Scientist: The target is a lysozyme inhibitor LprI family protein from Novosphingobium: MGPQTGNVHWGLERSECRRLSELDALLNRTYQSKMRSLSPKDRLSLRDSQRAWLAGLNESCGLGNDAKILDEATSDCFADEVRKRIAQLQQY

The starting minibinder is: NYFFFMIQILINQVQNDIQELEEEIKDIKQSGSSSKEAEKAKAFINDIMRQLKKLIKILEKKSGSEEAKELIKIVKELLEELEKLLKKL

Co-folded model of the target and the binder:
């Protein structure tokens, strides 16, 4: 995992931690790039959409704020949802 | 732990929100915009702060983890930044 720890992420293989970190970085670059291209009014709409998407991700993959022990299927859930959102943001 | 990864996604989004809020507040003050725009910004900031405060409580239940301790520190810093923005409104 990148600059946050410099060490292996808790409960994750190093390669899986790198995969998820790369997807997160791509998500944020895609979001920021889209925000810069939009009018101020459309930026507010995208911001609301991104927060709604994050709430849905938490419900679908993260089990809300009372997180349980997660497994490999949850990791794939996060990766799939992040990839879908990146594609959606590119079309926004 | 995938739980902490999901929290990292949320933290990054809050950082994006703070950057956009800084520009929104400048626009409100410069344009002489109505108090309704300021109140909408305040409501948004308060919603984020409520979410972050709930997150801190969850992370404190896991505070034996070094990652949870680091995330609590980051989230508390985000709360301080949001409080500063709220005071500007």
């Amino acid at each position: 995992m990148g600059p946050q720890t410099g060490n292996v992420h808790w409960g994750l293989e190093r390669s899986e931690c790198r995969r998820l970190s790369e997807l997160d970085a791509l998500l944020n670059r895609t979001y920021q790039s889209k925000m810069r291209s939009l009018s101020p009014k459309d930026r507010l709409s995208l911001r609301d959409s991104q927060r709604a998407w994050l709430a849905g991700l938490n419900e679908s993959c993260g089990l809300g704020n009372d997180a349980k022990i997660l497994d490999e299927a949850t990791s794939d859930c996060f990766a799939d949802e992040v990839r879908k959102r990146i594609a959606q943001l590119q079309q926004y | 732990n995938y739980f902490f990864f999901m929290i990292q996604i949320l933290i990054n989004q809050v950082q994006n929100d703070i950057q956009e809020l800084e520009e929104e507040i400048k626009d409100i003050k410069q344009s002489g915009s109505s108090s309704k725009e300021a109140e909408k910004a305040k409501a948004f900031i308060n919603d984020i702060m409520r979410q972050l405060k709930k997150l801190i409580k969850i992370l404190e239940k896991k505070s034996g983890s070094e990652e949870a301790k680091e995330l609590i520190k980051i989230v508390k810093e985000l709360l301080e930044e949001l409080e500063k923005l709220l005071k500007k409104l």

How does it sit?

Colleague: These structures and outcomes are computed, so experiments might show something different. The binder's first helix lies against the target's helices, with Phe5, Met6 and Leu10 covering a surface that includes target Leu20, Leu54 and Phe78. Further along, binder Asn12, Gln13 and Asn16 make hydrogen bonds, and Asp17 forms a salt bridge with target Arg51. From the second helix, binder Phe44 rests against target Arg47 and Arg51.

Scientist: How does the first step, F3K/Q13D, look for binding?

Colleague: Very poor; predicted binding deteriorates sharply, and no reliable pose emerges. Binder Phe3, in the opening loop, only grazes target Leu70, whereas Gln13 hydrogen-bonds to target Tyr31 and lies against Gln50. A shorter, charged aspartate may not reach those partners, though either replacement could be responsible.

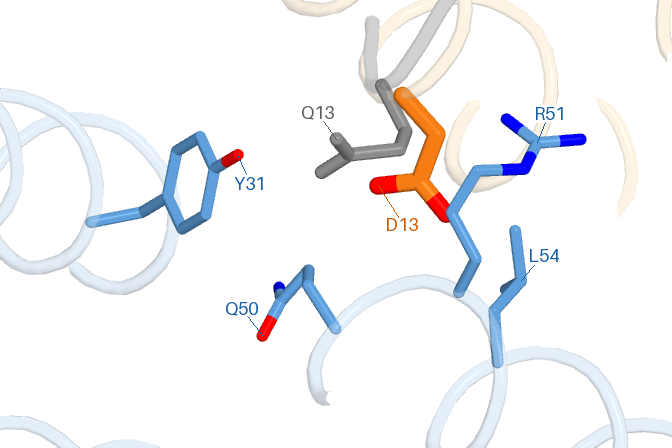
Q13D overlaid on the earlier pose, with the old side chain gray, the new one orange, and target Tyr31, Gln50, Arg51 and Leu54 blue. Here and below, any dashes link polar atoms that lie close in one sampled model; some don't hold up in repeat predictions, and the text doesn't count them.

Scientist: Is the binder improved by I9M/E24Q?

Colleague: It appears so in the predictions, making this the current lead. In the first helix, Ile9 only brushes the target, while Met9 settles against target Trp53, Leu54 and Leu57, probably through its longer, flexible reach. Binder position 24 also trades a salt bridge with target Arg47 for a hydrogen bond, so the credit cannot be assigned.

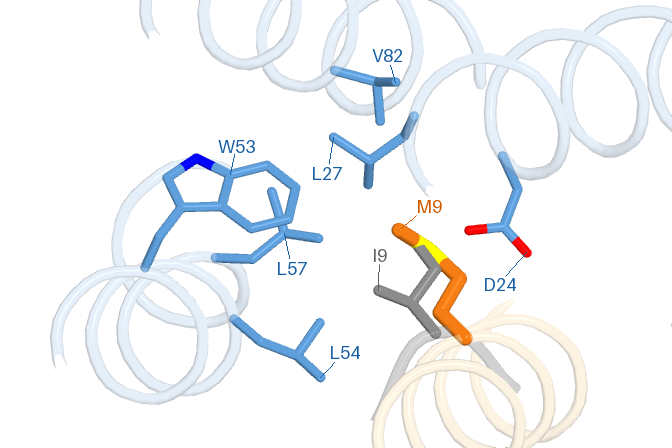
I9M beside target Trp53, Leu54 and Leu57.

Scientist: Does F3Q leave binding intact?

Colleague: Yes, and it improves predicted binding, so it is kept. Binder Phe3 has no lasting partner in the current lead, but Gln3 meets target Ala67, Leu70 and Phe78. A slimmer polar chain may fit this loop better, even though binder Tyr2 loses some packing.

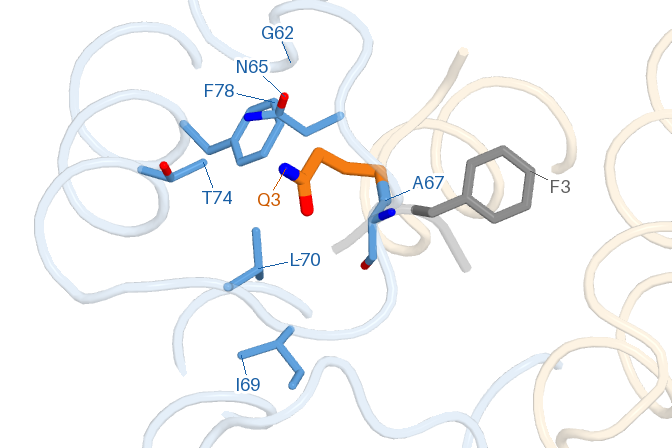
F3Q near target Ala67, Leu70 and Phe78.

Scientist: How does V14T/Q24T look?

Colleague: Promising: modelled binding improves, and both carry forward. Threonine resembles the previously unengaged binder Val14 in size, but adds a hydroxyl and hydrogen-bonds to target Arg51. Binder position 24 by now has no stable contact, before or after, while Glu20 gains a salt bridge to target Arg47. Either replacement could contribute.

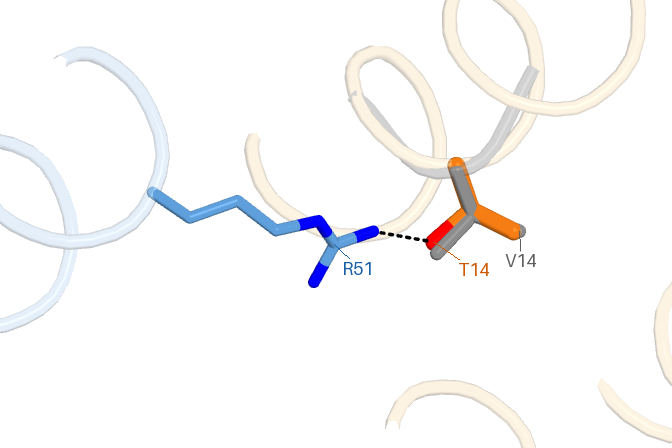
V14T beside target Arg51.

Scientist: Is the binder improved by M6G/Q8N/K36E/K84E?

Colleague: It appears not; predicted binding worsens greatly, and the pose moves. Binder Met6 nestles among target Leu54, Leu57, Asn58 and Phe78, whereas glycine merely skims Phe78. The other replaced residues have little or no contact. Lost packing and glycine's tendency to loosen helices are plausible causes.

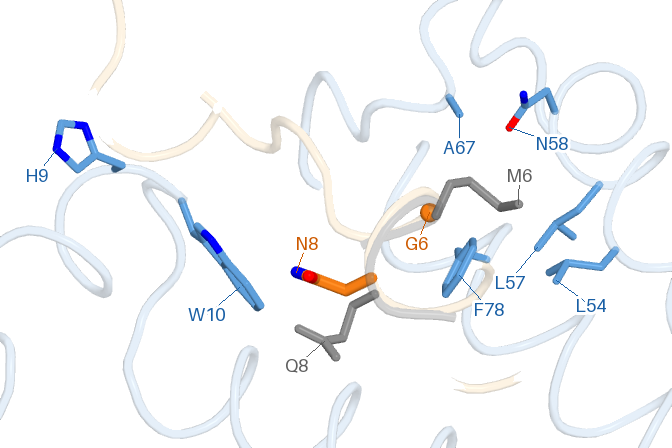
M6G/Q8N with target Trp10, Leu54, Leu57, Asn58 and Phe78.

Scientist: Does M6I/L10A/N16D/E67D leave binding intact?

Colleague: No, it severely impairs predicted binding, leaving no dependable pose. Binder Met6 and Leu10 both cover target Leu54, Asn16 hydrogen-bonds to target Asn28 and Gln32, and third-helix Glu67 touches target Trp10. Shorter side chains may leave gaps, and aspartate lacks asparagine's hydrogen-bond donor, but these effects cannot be separated.

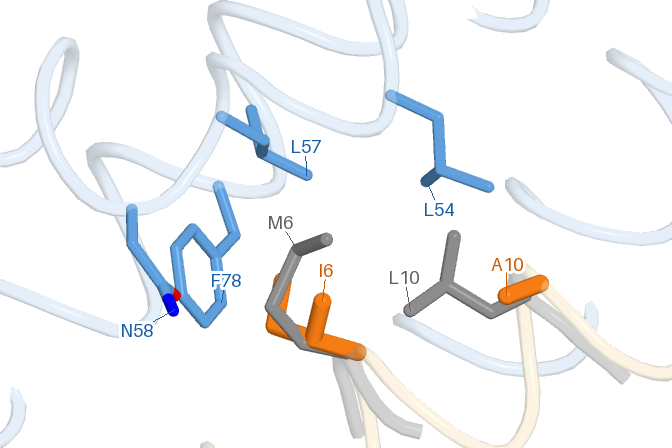
M6I/L10A near target Leu54, Leu57, Asn58 and Phe78.

Scientist: How does M9R/Q13S look for binding?

Colleague: Very poor; computed binding falls steeply, and the binder's placement is uncertain. Arginine puts a charge where binder Met9 meets the target's nonpolar Trp53, Leu54 and Leu57. Serine is probably too short to keep binder Gln13's bond to target Tyr31.

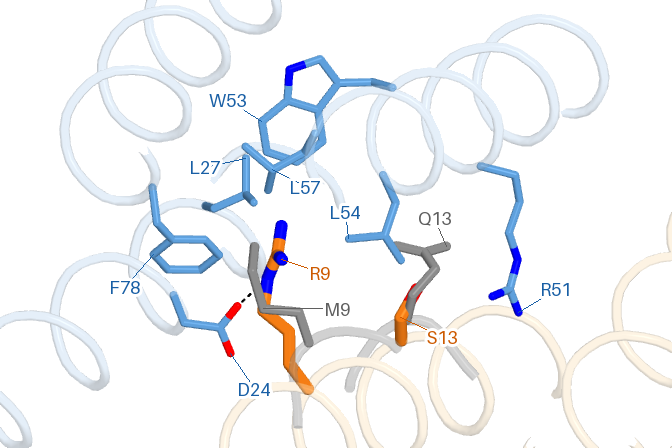
M9R/Q13S with target Arg51, Trp53, Leu54 and Leu57.

Scientist: Is the binder improved by L10F/F44K?

Colleague: It appears not; expected binding is far worse, with no trustworthy pose. Phenylalanine may crowd the spot where binder Leu10 meets target Leu54. Lysine replaces the ring lying against target Arg47 and Arg51 with a charge they could repel.

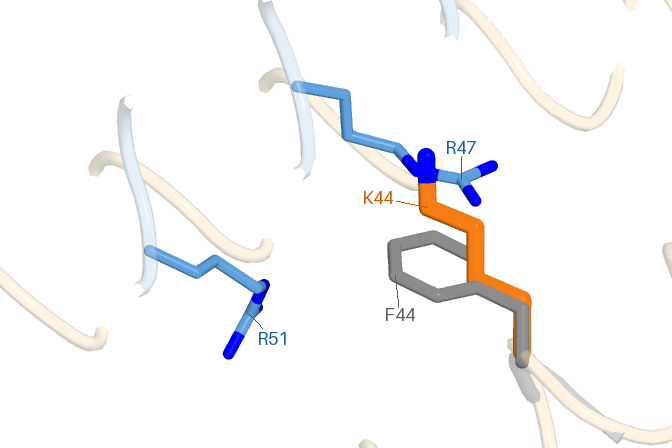
F44K overlaid on the earlier pose, beside target Arg47 and Arg51.

Scientist: Does F4W/I48Y leave binding intact?

Colleague: No, predicted binding suffers badly. Binder position 4, early in the first helix, switches from target Ala67 to Trp10, while second-helix position 48 stays against target Arg51. Binder Asp17 gains a hydrogen bond to target Tyr31, but binder Gln13 loses its own, along with some packing. The bulkier rings may disturb the central fit.

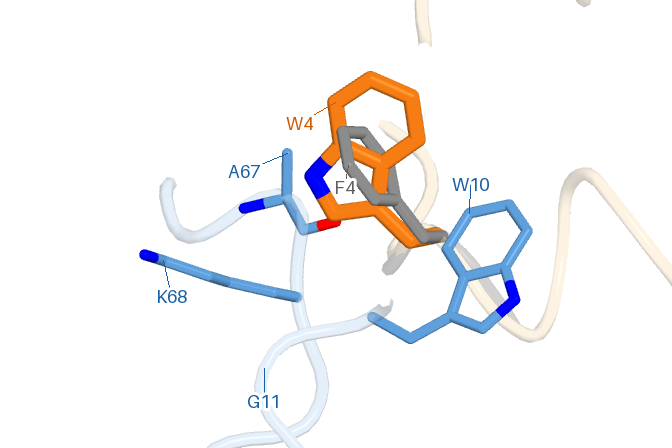
F4W near target Trp10 and Ala67.

Scientist: How does M49I look?

Colleague: Unremarkable, with predicted binding about unchanged, so it is not adopted. Neither side chain at this second-helix position engages the target. Some contacts elsewhere disappear, including binder Thr14's bond to target Arg51, suggesting that bond is dispensable.

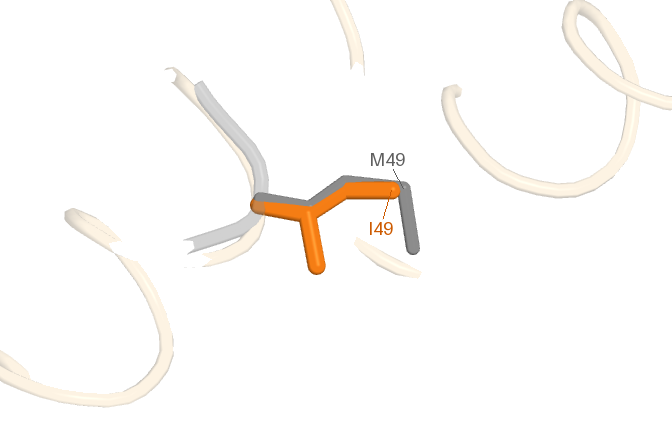
M49I, with no target residue close enough to draw.

Scientist: Is the binder improved by I11R/F44R?

Colleague: It appears not; modelled binding worsens greatly, and the binder repositions. Its residue 11 has no stable contact either way. Binder Arg44 still touches target Arg47, but loses phenylalanine's packing against target Arg51 and brings like charges together. Repulsion would also fit the lysine result, although neither step isolates position 44.

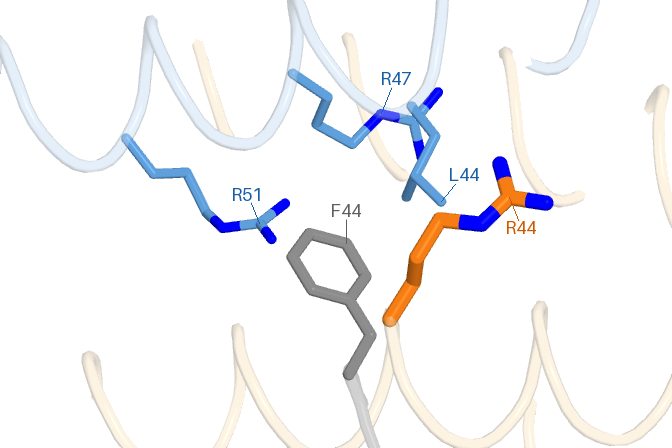
F44R beside target Leu44, Arg47 and Arg51.

Scientist: Does N1D/E20W/S65I/I74M leave binding intact?

Colleague: Yes, and predicted binding improves, so this becomes the current lead. Binder Trp20 gives up glutamate's salt bridge but spreads across target Met35, Leu44 and Arg47, a surface that plausibly suits a broad ring. The hydrogen bond from binder position 1 moves from target Asn65 to Asn58. Of the previously unengaged binder positions, loop Ile65 now meets target Lys68, and third-helix Met74 grazes target Thr5. No single replacement can claim the gain.

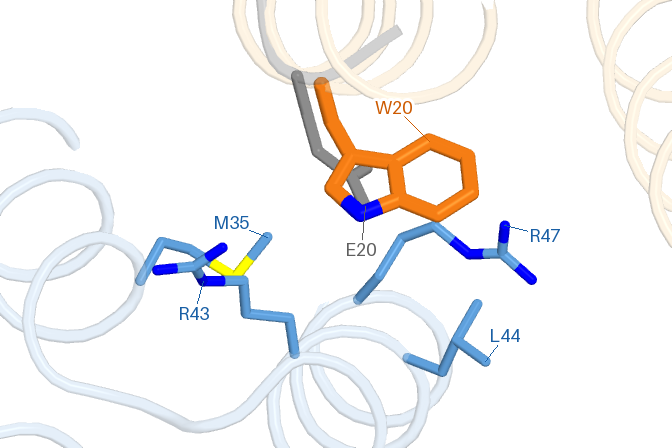
E20W with target Met35, Arg43, Leu44 and Arg47.

Scientist: How does D17S/I48Q look for binding?

Colleague: Very poor; predicted binding drops sharply, without a credible pose. Neutral serine cannot reproduce binder Asp17's salt bridge with target Arg51, which binder Ile48 only brushes. The lost charge pair is the likelier cause, though this step does not prove it.

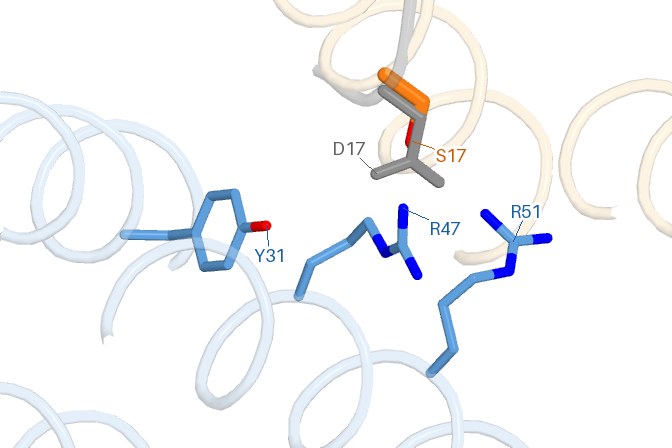
D17S overlaid on the earlier pose, near target Tyr31, Arg47 and Arg51.

Scientist: Is the binder improved by Y2H?

Colleague: It appears not; computed binding worsens. Binder Tyr2 rests on target Asn58, whereas histidine lies against target Thr74, Ser75 and Phe78 and hydrogen-bonds to Ser75's backbone. Meanwhile, the backbone bond between binder Phe4 and target Ala67 disappears, which may outweigh those gains.

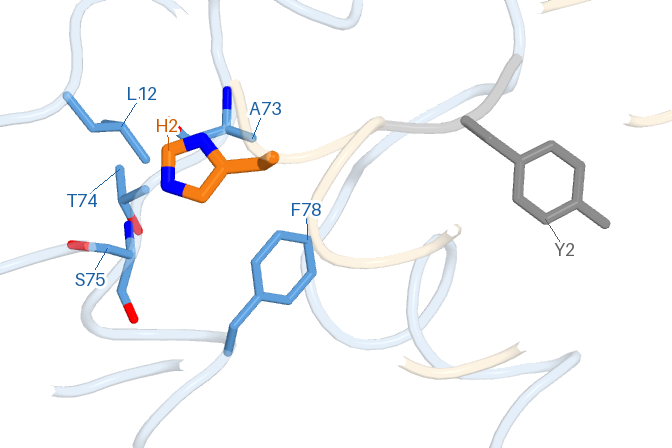
Y2H near target Thr74, Ser75 and Phe78, with the old binder overlaid on the new pose.

Scientist: Does Y2H/Q8R leave binding intact?

Colleague: No, it impairs predicted binding, and the pose changes. Binder His2 again exchanges target Asn58 for Thr74 and Phe78, while first-helix position 8 remains marginal. Binder Gln3 and Phe4 lose their bonds to the target backbone at Asp66 and Ala67, again suggesting a loosened hold on that loop.

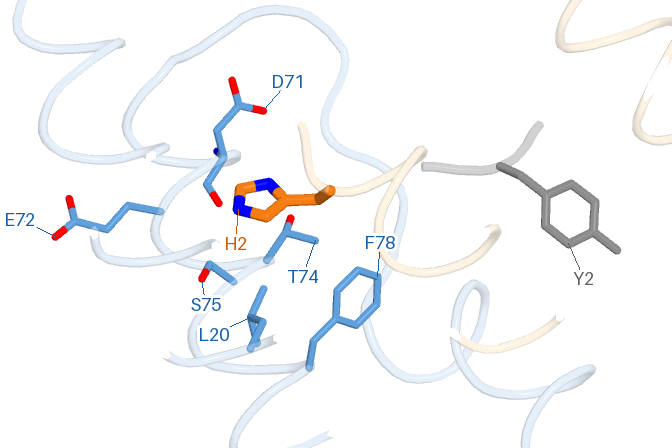
Y2H beside target Thr74 and Phe78, with the old binder overlaid on the new pose.

Scientist: How does D1L/E67H look?

Colleague: Poor; expected binding deteriorates. Binder Leu1 loses aspartate's hydrogen bond to target Asn58, and binder position 67 moves from target Val8 to Trp10. Binder Phe4's backbone bond to target Ala67 vanishes here too, a possible shared cause.

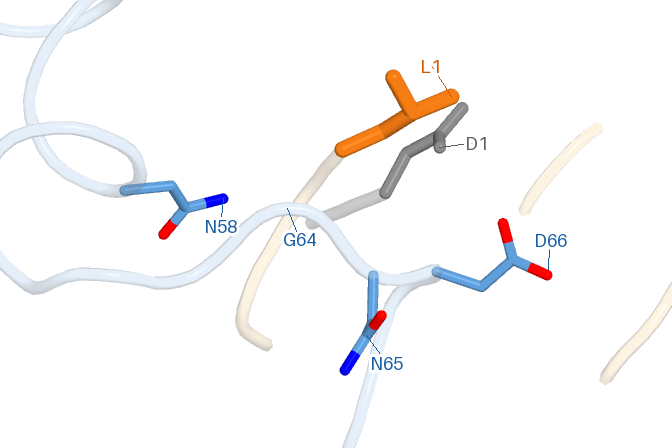
D1L near target Asn58, Gly64, Asn65 and Asp66.

Scientist: Which design is best overall?

Colleague: The one carrying N1D/F3Q/I9M/V14T/E20W/E24T/S65I/I74M, with a confidently modelled interface and far better predicted binding than the start: DYQFFMIQMLINQTQNDIQWLEETIKDIKQSGSSSKEAEKAKAFINDIMRQLKKLIKILEKKSGIEEAKELIKMVKELLEELEKLLKKL

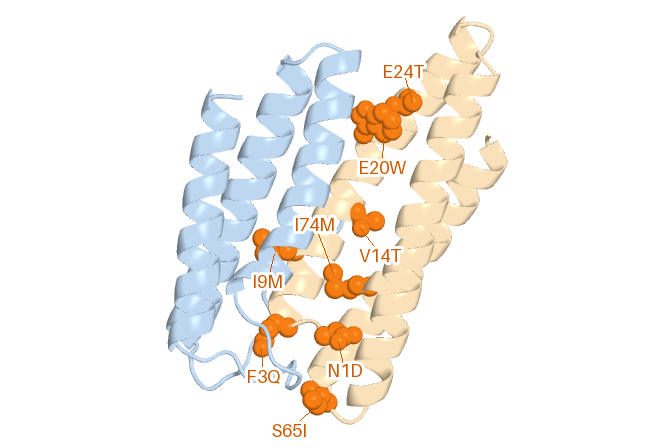
The whole final complex, with the target pale blue, the binder pale orange, and side chains that differ from the start as orange spheres.

Scientist: So what does this target want from a binder?

Colleague: The predictions favor a helix with nonpolar Phe5, Met6, Met9 and Leu10 covering the target's patch around Leu54, Leu57 and Phe78. Next come binder amides at 12, 13 and 16, hydrogen-bonding to target Asp24, Tyr31, Asn28 and Gln32. Around target Arg47 and Arg51, they favor an acid at binder position 17 and aromatic rings at 20 and 44. Near the binder's beginning, they favor Tyr2, Gln3 and a backbone bond from Phe4 to target Ala67. Of these preferences, only positions 2 and 3 rest on single replacements; the others are inferred from contacts or combined changes.

They argue against shortening the central side chains, putting charge into the nonpolar patch, facing the target's arginines with positive residues, or enlarging binder positions 4 and 48 together. New contacts seem most useful when the central fit and the hold on the target's loop survive.